The starting design was a nanobody (VHH) that sat across a helix and a neighbouring strand of its target, a recombinase family protein. All the structures and binding changes described here came from computation, and none was observed in an experiment.

Target sequence: MEQRRGAWIYCAIDAPDDTHDTLKEQFKQLIDYADQMELEVVGSSSDVGAKPLWERNGFRQFVNQVQKGSVKVLLIMNRNCLSRSSMQLARVQILQESHGVRVYSPMEGEIGFSH

Starting nanobody: QVQLVESGGGLVQAGGSLRLSCAASGSIFLVLKWGWYRQAPGKQRELVAAIKNSGGTKYADSVKGRFTISRDNAKNTVYLQMNSLKPGDTAVYYCNLELIFNGLRQTYWGQGTQVTVSS

Predicted starting complex, target first:
């Protein structure tokens, strides 16, 4: 049996808190998406607020697992879960290219980062 | 830590029914899936049924149509309704829970409950 690719589920909202259970709903949708893609979920993390990506505790957990080689896929609801900053997205592209990480969204399909 | 406690096993005649229960201690959040496995003497442990966070289910071919997995999220409990039992269903049944804890997938097992189906 071929090994499934390791996936990280990352849930995020711009709001300073999650008063409407949006993170929980993202998790539910992303776990179903991971199953449809036949991915093995390695872990999950979440963040609130619009801090720079590498200042977010949940995003850093994802990065740590990428650097260990256990995660090759990032699952997010949409591009805005990461950042609107072109500098932050350029750093994501470097991470993606240097470790072979692919980013997918159930809303957008495979997400690429170019500038 | 999460602890799983199974109950509902026992001795039953062929054609009979049993309902297994498995309760998780404490608050569990970010459940990936629940499962029931079984192991007969001298055999490898095998999946019997699973229920994913989404509610999607999977069954071993040997139990399809006879067994039903269900859950009660408010009670942190999974069930296995076993109907039309056969002697070949005799095994120790184990509860399995996969969840996210501190960001990472974790797997927990119960100690097992004996099911014996007599002719």
């Amino acid at each position: 049996m071929e090994q499934r690719r390791g996936a990280w589920i990352y849930c995020a909202i711009d709001a300073p808190d999650d008063t409407h259970d949006t993170l929980k709903e993202q998790f539910k949708q992303l776990i179903d998406y991971a199953d449809q893609m036949e991915l093995e979920v390695v872990g999950s993390s979440s963040d609130v607020g619009a801090k720079p990506l590498w200042e977010r505790n949940g995003f850093r957990q994802f990065v740590n697992q990428v650097q260990k080689g256990s995660v090759k896929v990032l699952l997010i609801m949409n591009r805005n879960c990461l950042s609107r900053s072109s500098m932050q997205l350029a750093r994501v592209q470097i991470l993606q290219e240097s470790h072979g990480v692919r980013v997918y969204s159930p809303m957008e399909g495979e997400i690429g980062f170019s500038h | 830590q999460v602890q799983l406690v199974e109950s509902g096993g026992g001795l039953v005649q062929a054609g009979g029914s049993l309902r297994l229960s498995c309760a998780a201690s404490g608050s569990i959040f970010l459940v990936l899936k629940w499962g029931w496995y079984r192991q007969a003497p001298g055999k490898q442990r095998e999946l019997v049924a699973a229920i994913k966070n989404s509610g999607g289910t999977k069954y071993a071919d040997s139990v399809k149509g006879r067994f039903t997995i269900s859950r009660d999220n408010a009670k942190n409990t999974v069930y296995l309704q076993m109907n039309s039992l056969k002697p070949g269903d005799t095994a120790v049944y184990y509860c399995n829970l996969e969840l996210i804890f501190n960001g990472l997938r974790q797997t927990y097992w119960g100690q097992g409950t004996q099911v014996t189906v007599s002719s």

Numbering runs sequentially along each chain and follows no antibody scheme. On the helix, the binder's CDR1 residues L30 and L32 lay against target F27 and I31, respectively. In CDR2, N53 also touched target I31, and K52 formed a salt bridge with target D35.

CDR3 followed the strand. Binder I100 rested on target F27, G43 and S44, and binder L104 on target W8 and Q65. Binder G103 and R105 made backbone-to-backbone hydrogen bonds with target S44 and V42, respectively, and R105 also bonded to the backbone of target V41. Every mutation below was in the binder and was compared with the working design, meaning the best one up to that point.

Step 1, L104→Y + R105→N, was predicted to be very harmful. The variant could not be placed reliably, so there were no new contacts to inspect. Tyrosine may have been too bulky beside target W8, or asparagine too short to reach the backbone of target V41.

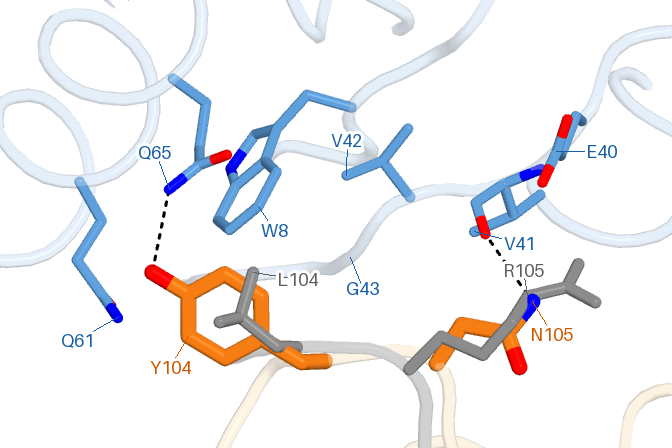
L104→Y + R105→N near target W8, V41, V42 and Q65, with old side chains in gray, new ones in orange and target residues in blue. Throughout, dashed lines are the polar contacts of just the one model drawn; the description keeps to bonds found in a majority of the models.

Step 2, G103→S, was predicted to stabilize the complex. Glycine had offered only its backbone bond to target S44. Serine kept that bond, leaned on target W8 and hydrogen-bonded to target Q61. A small side chain apparently filled spare room without upsetting the strand pairing, and this became the working design.

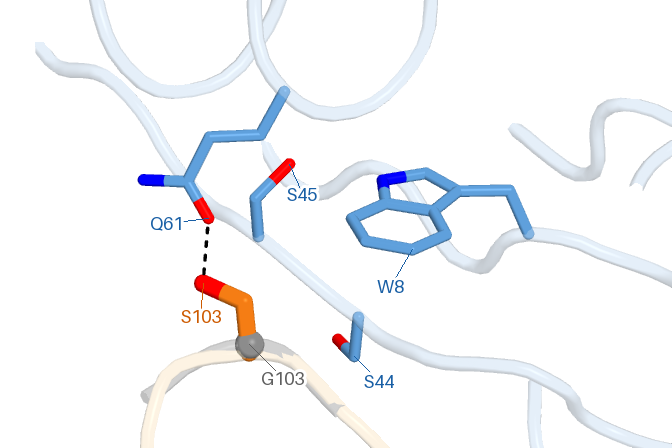
G103→S beside target W8, S44 and Q61.

Step 3 tried I100→L + L104→T, which was far inferior by the score. No dependable binding arrangement emerged. Leucine branches differently from isoleucine and may have fitted poorly against target F27, while threonine would offer target W8 less nonpolar surface. The pair did not separate those possibilities.

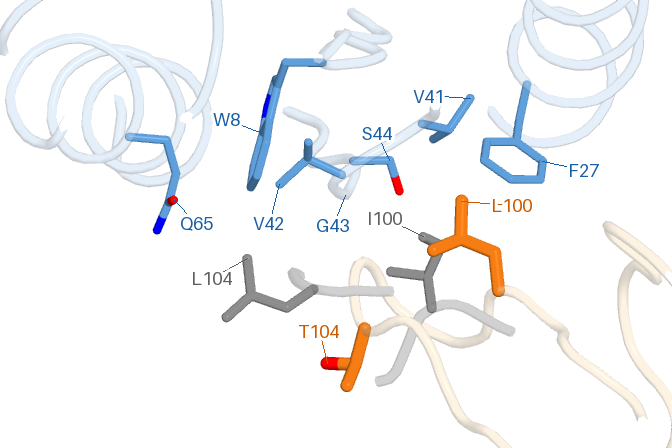
I100→L + L104→T with target W8, F27, G43 and S44.

In step 4, L32→V + L104→V was predicted to destabilize the complex severely. In the working design, binder L32 reached target F27, I31 and V41, but valine there kept only I31. At position 104, valine lost target W8 and Q65 and merely grazed V42 and G43. Both shorter side chains gave up packing, which probably explains the decline, though their shares are unknown.

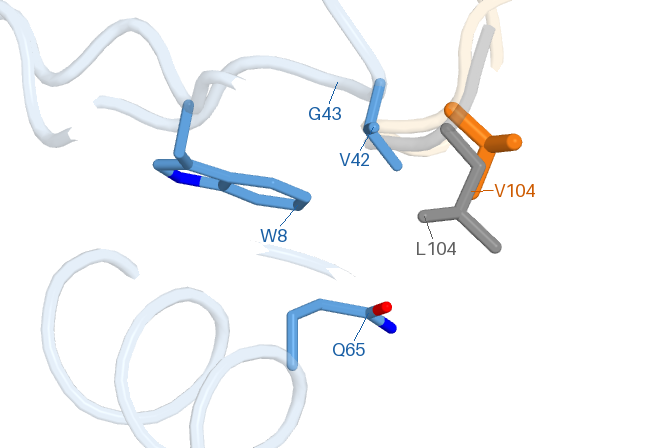
L104→V among target W8, V42, G43 and Q65.

Step 5, L30→E + R105→W, was predicted to be strongly harmful, and its placement was uncertain. Binder L30 had covered target F27, an unfavourable neighbour for a charged carboxylate. R105, which in the working design also formed a salt bridge with target E40, gave way to a large neutral ring. Either mismatch could have been responsible.

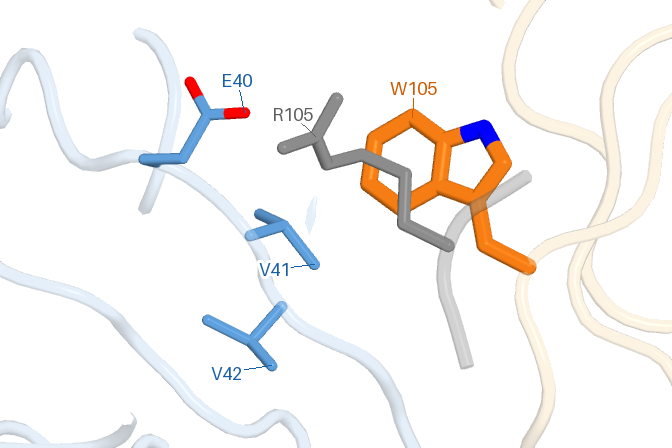
R105→W next to target E40, V41 and V42.

Step 6 made R105→Y alone, and the result was much inferior by the score. It yielded no trustworthy structure. Tyrosine cannot replace arginine's charge pairing with target E40, and its rigid ring may also have disturbed the backbone bonding along target V41 and V42.

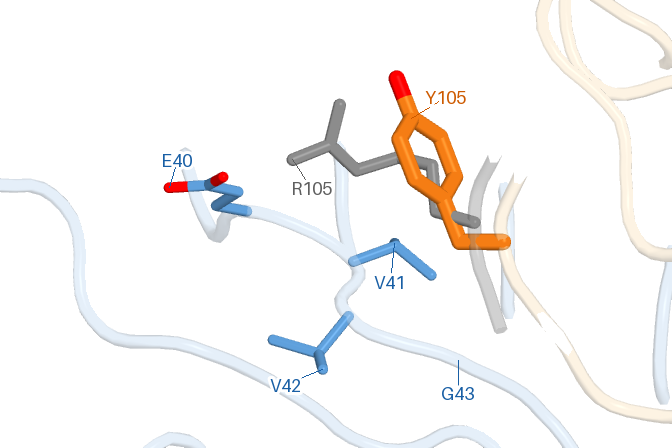
R105→Y, overlaid on the earlier design's pose, with target E40, V41 and V42.

For step 7, L104→V + R105→W, the prediction was a large destabilization. With no settled pose, the cause can only be inferred: less packing on target W8, loss of the salt bridge to target E40, or both. Each mutation had already appeared in a poor pair, but neither had been tried alone.

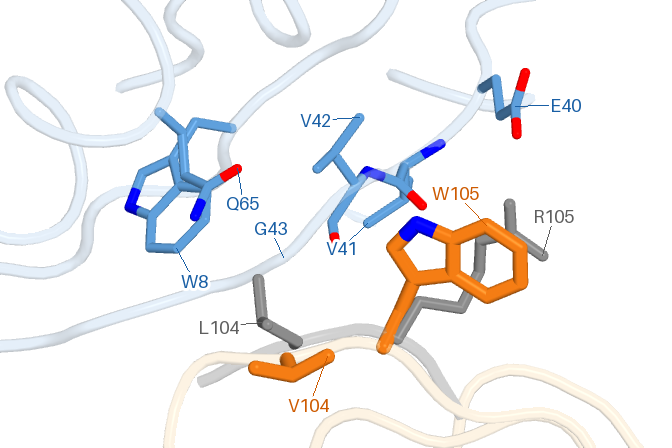
L104→V + R105→W, superimposed on the earlier design's pose, near target W8, E40 and Q65.

Step 8, S103→A, was predicted to be harmless, with no real gain either. Alanine dropped the hydrogen bond to target Q61 but retained the contact with W8 and the backbone bond to S44. That suggests serine's benefit came more from filling a small space than from its hydroxyl. The working design kept serine.

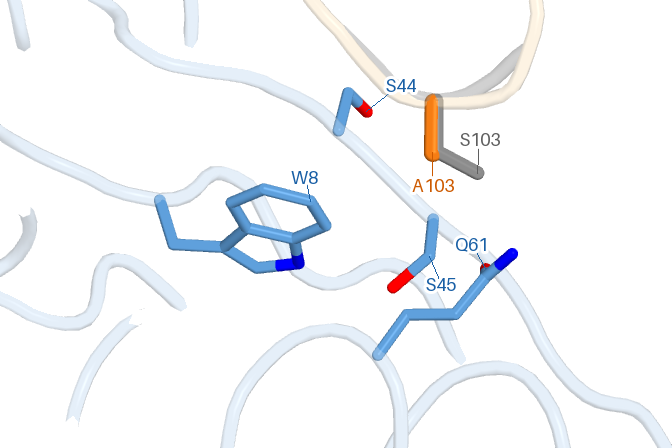
S103→A beside target W8, S44 and Q61.

Step 9 combined L30→F + I100→L and came out far inferior by the score. Both original residues touched target F27, and the variant could not be positioned with confidence. Since both replacements were still hydrophobic, shape probably mattered at one or both positions.

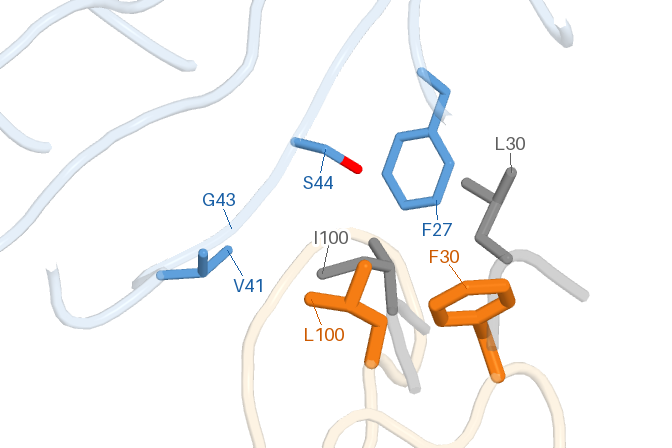
L30→F + I100→L around target F27, G43 and S44.

In step 10, R105→Q was predicted to be harmful. Glutamine preserved the backbone pairing with target V42 and lay against that residue, but the salt bridge to target E40 and the hydrogen bond to V41 disappeared. The loss was smaller than with tyrosine, consistent with a flexible chain still fitting while lacking a useful charge.

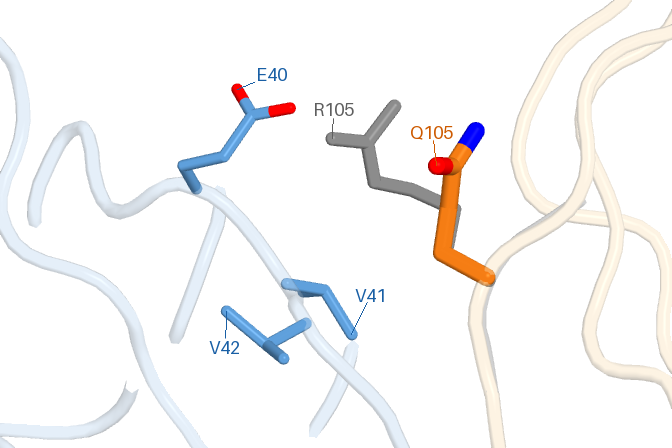
R105→Q alongside target E40, V41 and V42.

Step 11, S103→D + R105→Q, was predicted to destabilize the complex greatly, and no reliable contacts could be assigned. The drop exceeded that for glutamine alone, which points to an added cost from aspartate. A carboxylate may be hard to accommodate against target W8, where serine and alanine had both fitted.

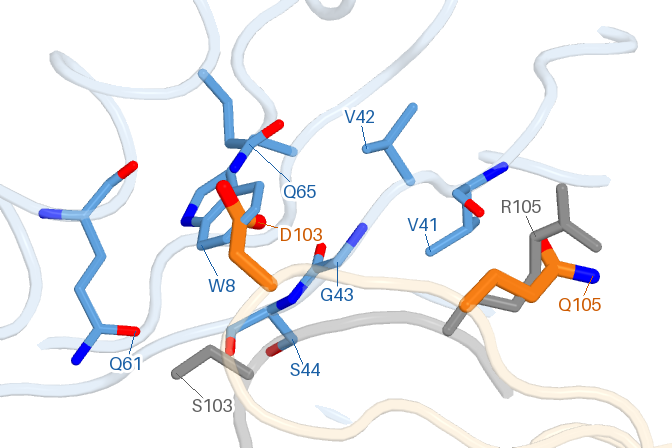
S103→D + R105→Q, laid over the earlier design's pose, with target W8, V42, S44 and Q61.

With step 12, I100→H, came a prediction of serious harm. Isoleucine had spanned target F27 on the helix and G43 and S44 on the strand, whereas the histidine variant had no convincing placement. A flat, more polar ring was probably a poor match for that junction.

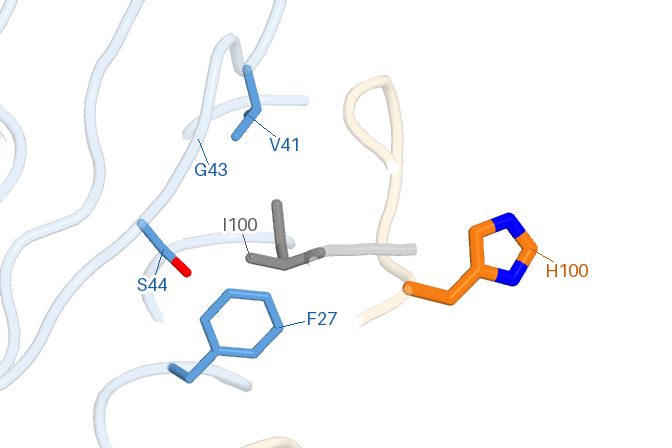
I100→H near target F27, G43 and S44.

Step 13, L104→W, was markedly inferior by the score. Leucine had nestled against target W8 and Q65, and where tryptophan would sit remained unresolved. An aromatic neighbour does not guarantee useful stacking, and the large indole may simply have lacked room.

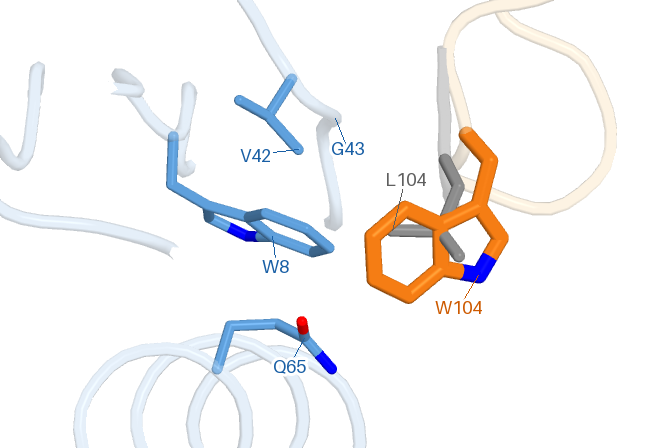
L104→W with target W8, V42, G43 and Q65.

Step 14, N53→K + N102→Y, was predicted to be highly destabilizing. Binder N53 had rested on target I31, while N102 only brushed target Q61. Lysine could have met repulsion from nearby target K28, but the variant's pose was uncertain and the contacts do not explain the result.

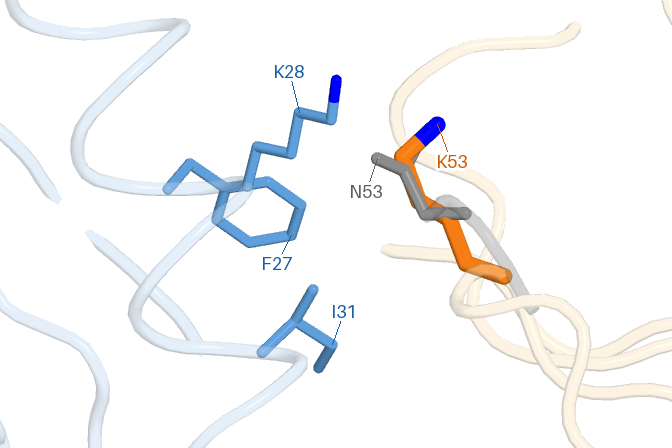
N53→K facing target F27, K28 and I31.

Step 15, N53→H + G56→R, was predicted to be helpful. Histidine maintained the contact with target I31 and added a hydrogen bond to D32. Binder G56 had made no steady contact, whereas arginine lay against target D35, formed a salt bridge with it and bonded to its backbone. Elsewhere, binder F29 settled onto target K24, F27 and K28, and L104 lost touch with target Q65. Both new side chains plausibly suited the acidic part of the helix, so neither takes sole credit. Both entered the working design.

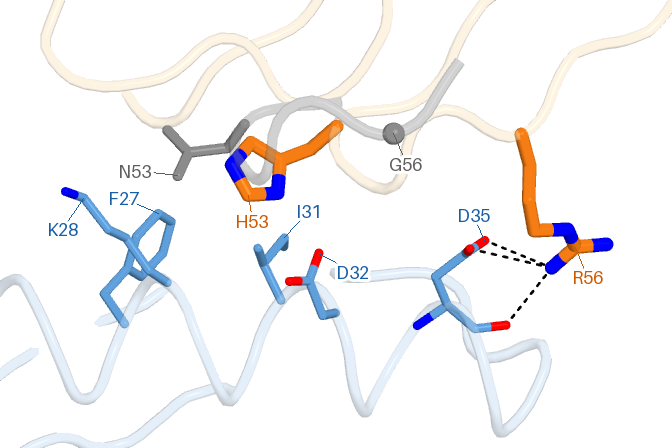
N53→H + G56→R along target I31, D32 and D35.

Step 16, K52→Q + R105→K, was superior by the score. Binder K52 had paired with target D35 but also sat near the positive charge of target R4. Glutamine still touched D35, and may have relieved that repulsion while binder R56 supplied a salt bridge. K105 kept the salt bridge to target E40 and the backbone bond to V42, and rested on V41 in place of hydrogen-bonding to it. Binder S54 also traded a hydrogen bond to target D35 for contact with D32. The two mutations were carried forward together, their separate effects unknown.

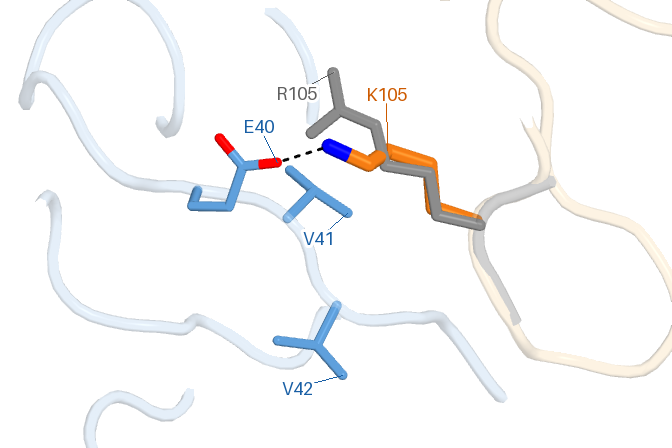
R105→K next to target E40, V41 and V42.

Step 17, L104→I, was predicted to leave stability about unchanged. Isoleucine lay against target W8 as leucine had, suggesting that either aliphatic shape served at this size. The working design retained leucine.

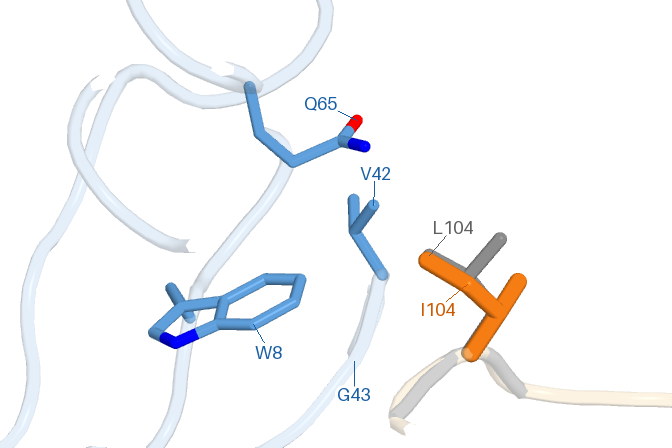
L104→I near target W8, V42, G43 and Q65.

The best design overall was the one from step 16, carrying K52→Q + N53→H + G56→R + G103→S + R105→K. It was far superior to the start by the score, and its interface was predicted with confidence.

Final nanobody: QVQLVESGGGLVQAGGSLRLSCAASGSIFLVLKWGWYRQAPGKQRELVAAIQHSGRTKYADSVKGRFTISRDNAKNTVYLQMNSLKPGDTAVYYCNLELIFNSLKQTYWGQGTQVTVSS

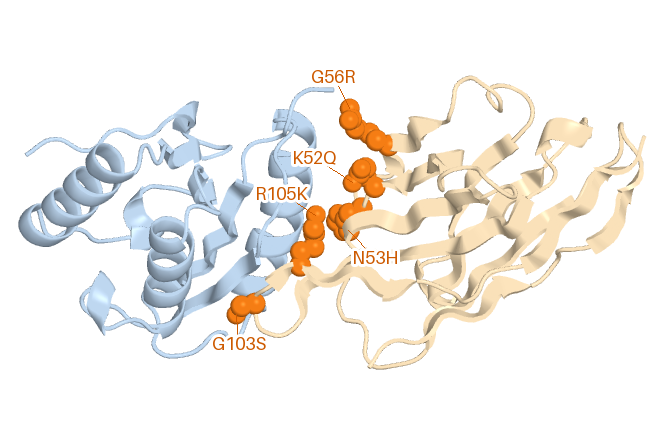
The whole final complex, with the target in pale blue, the binder in pale orange and side chains that differ from the start as orange spheres.

For this target, the predictions favored a hydrophobic centre flanked by polar and positive groups. Binder F29, L30, L32 and I100 covered the area around target F27 and I31, and leucine or isoleucine at 104 covered target W8. Along the strand, binder positions 103 and 105 paired backbones with target S44 and V42. Serine or alanine suited 103, while 105 did best with a long, flexible, positive side chain reaching target E40. Near target D32 and D35, the favored combination was neutral Q52, hydrogen-bonding H53 and S54, and positive R56.

The predictions argued directly against histidine at binder position 100, tryptophan at 104, and tyrosine or glutamine at 105. Aspartate at 103, shorter side chains at 32 or 104, replacements for L30, leucine at 100, and lysine at 53 with tyrosine at 102 also look best avoided, although that evidence came only from paired mutations.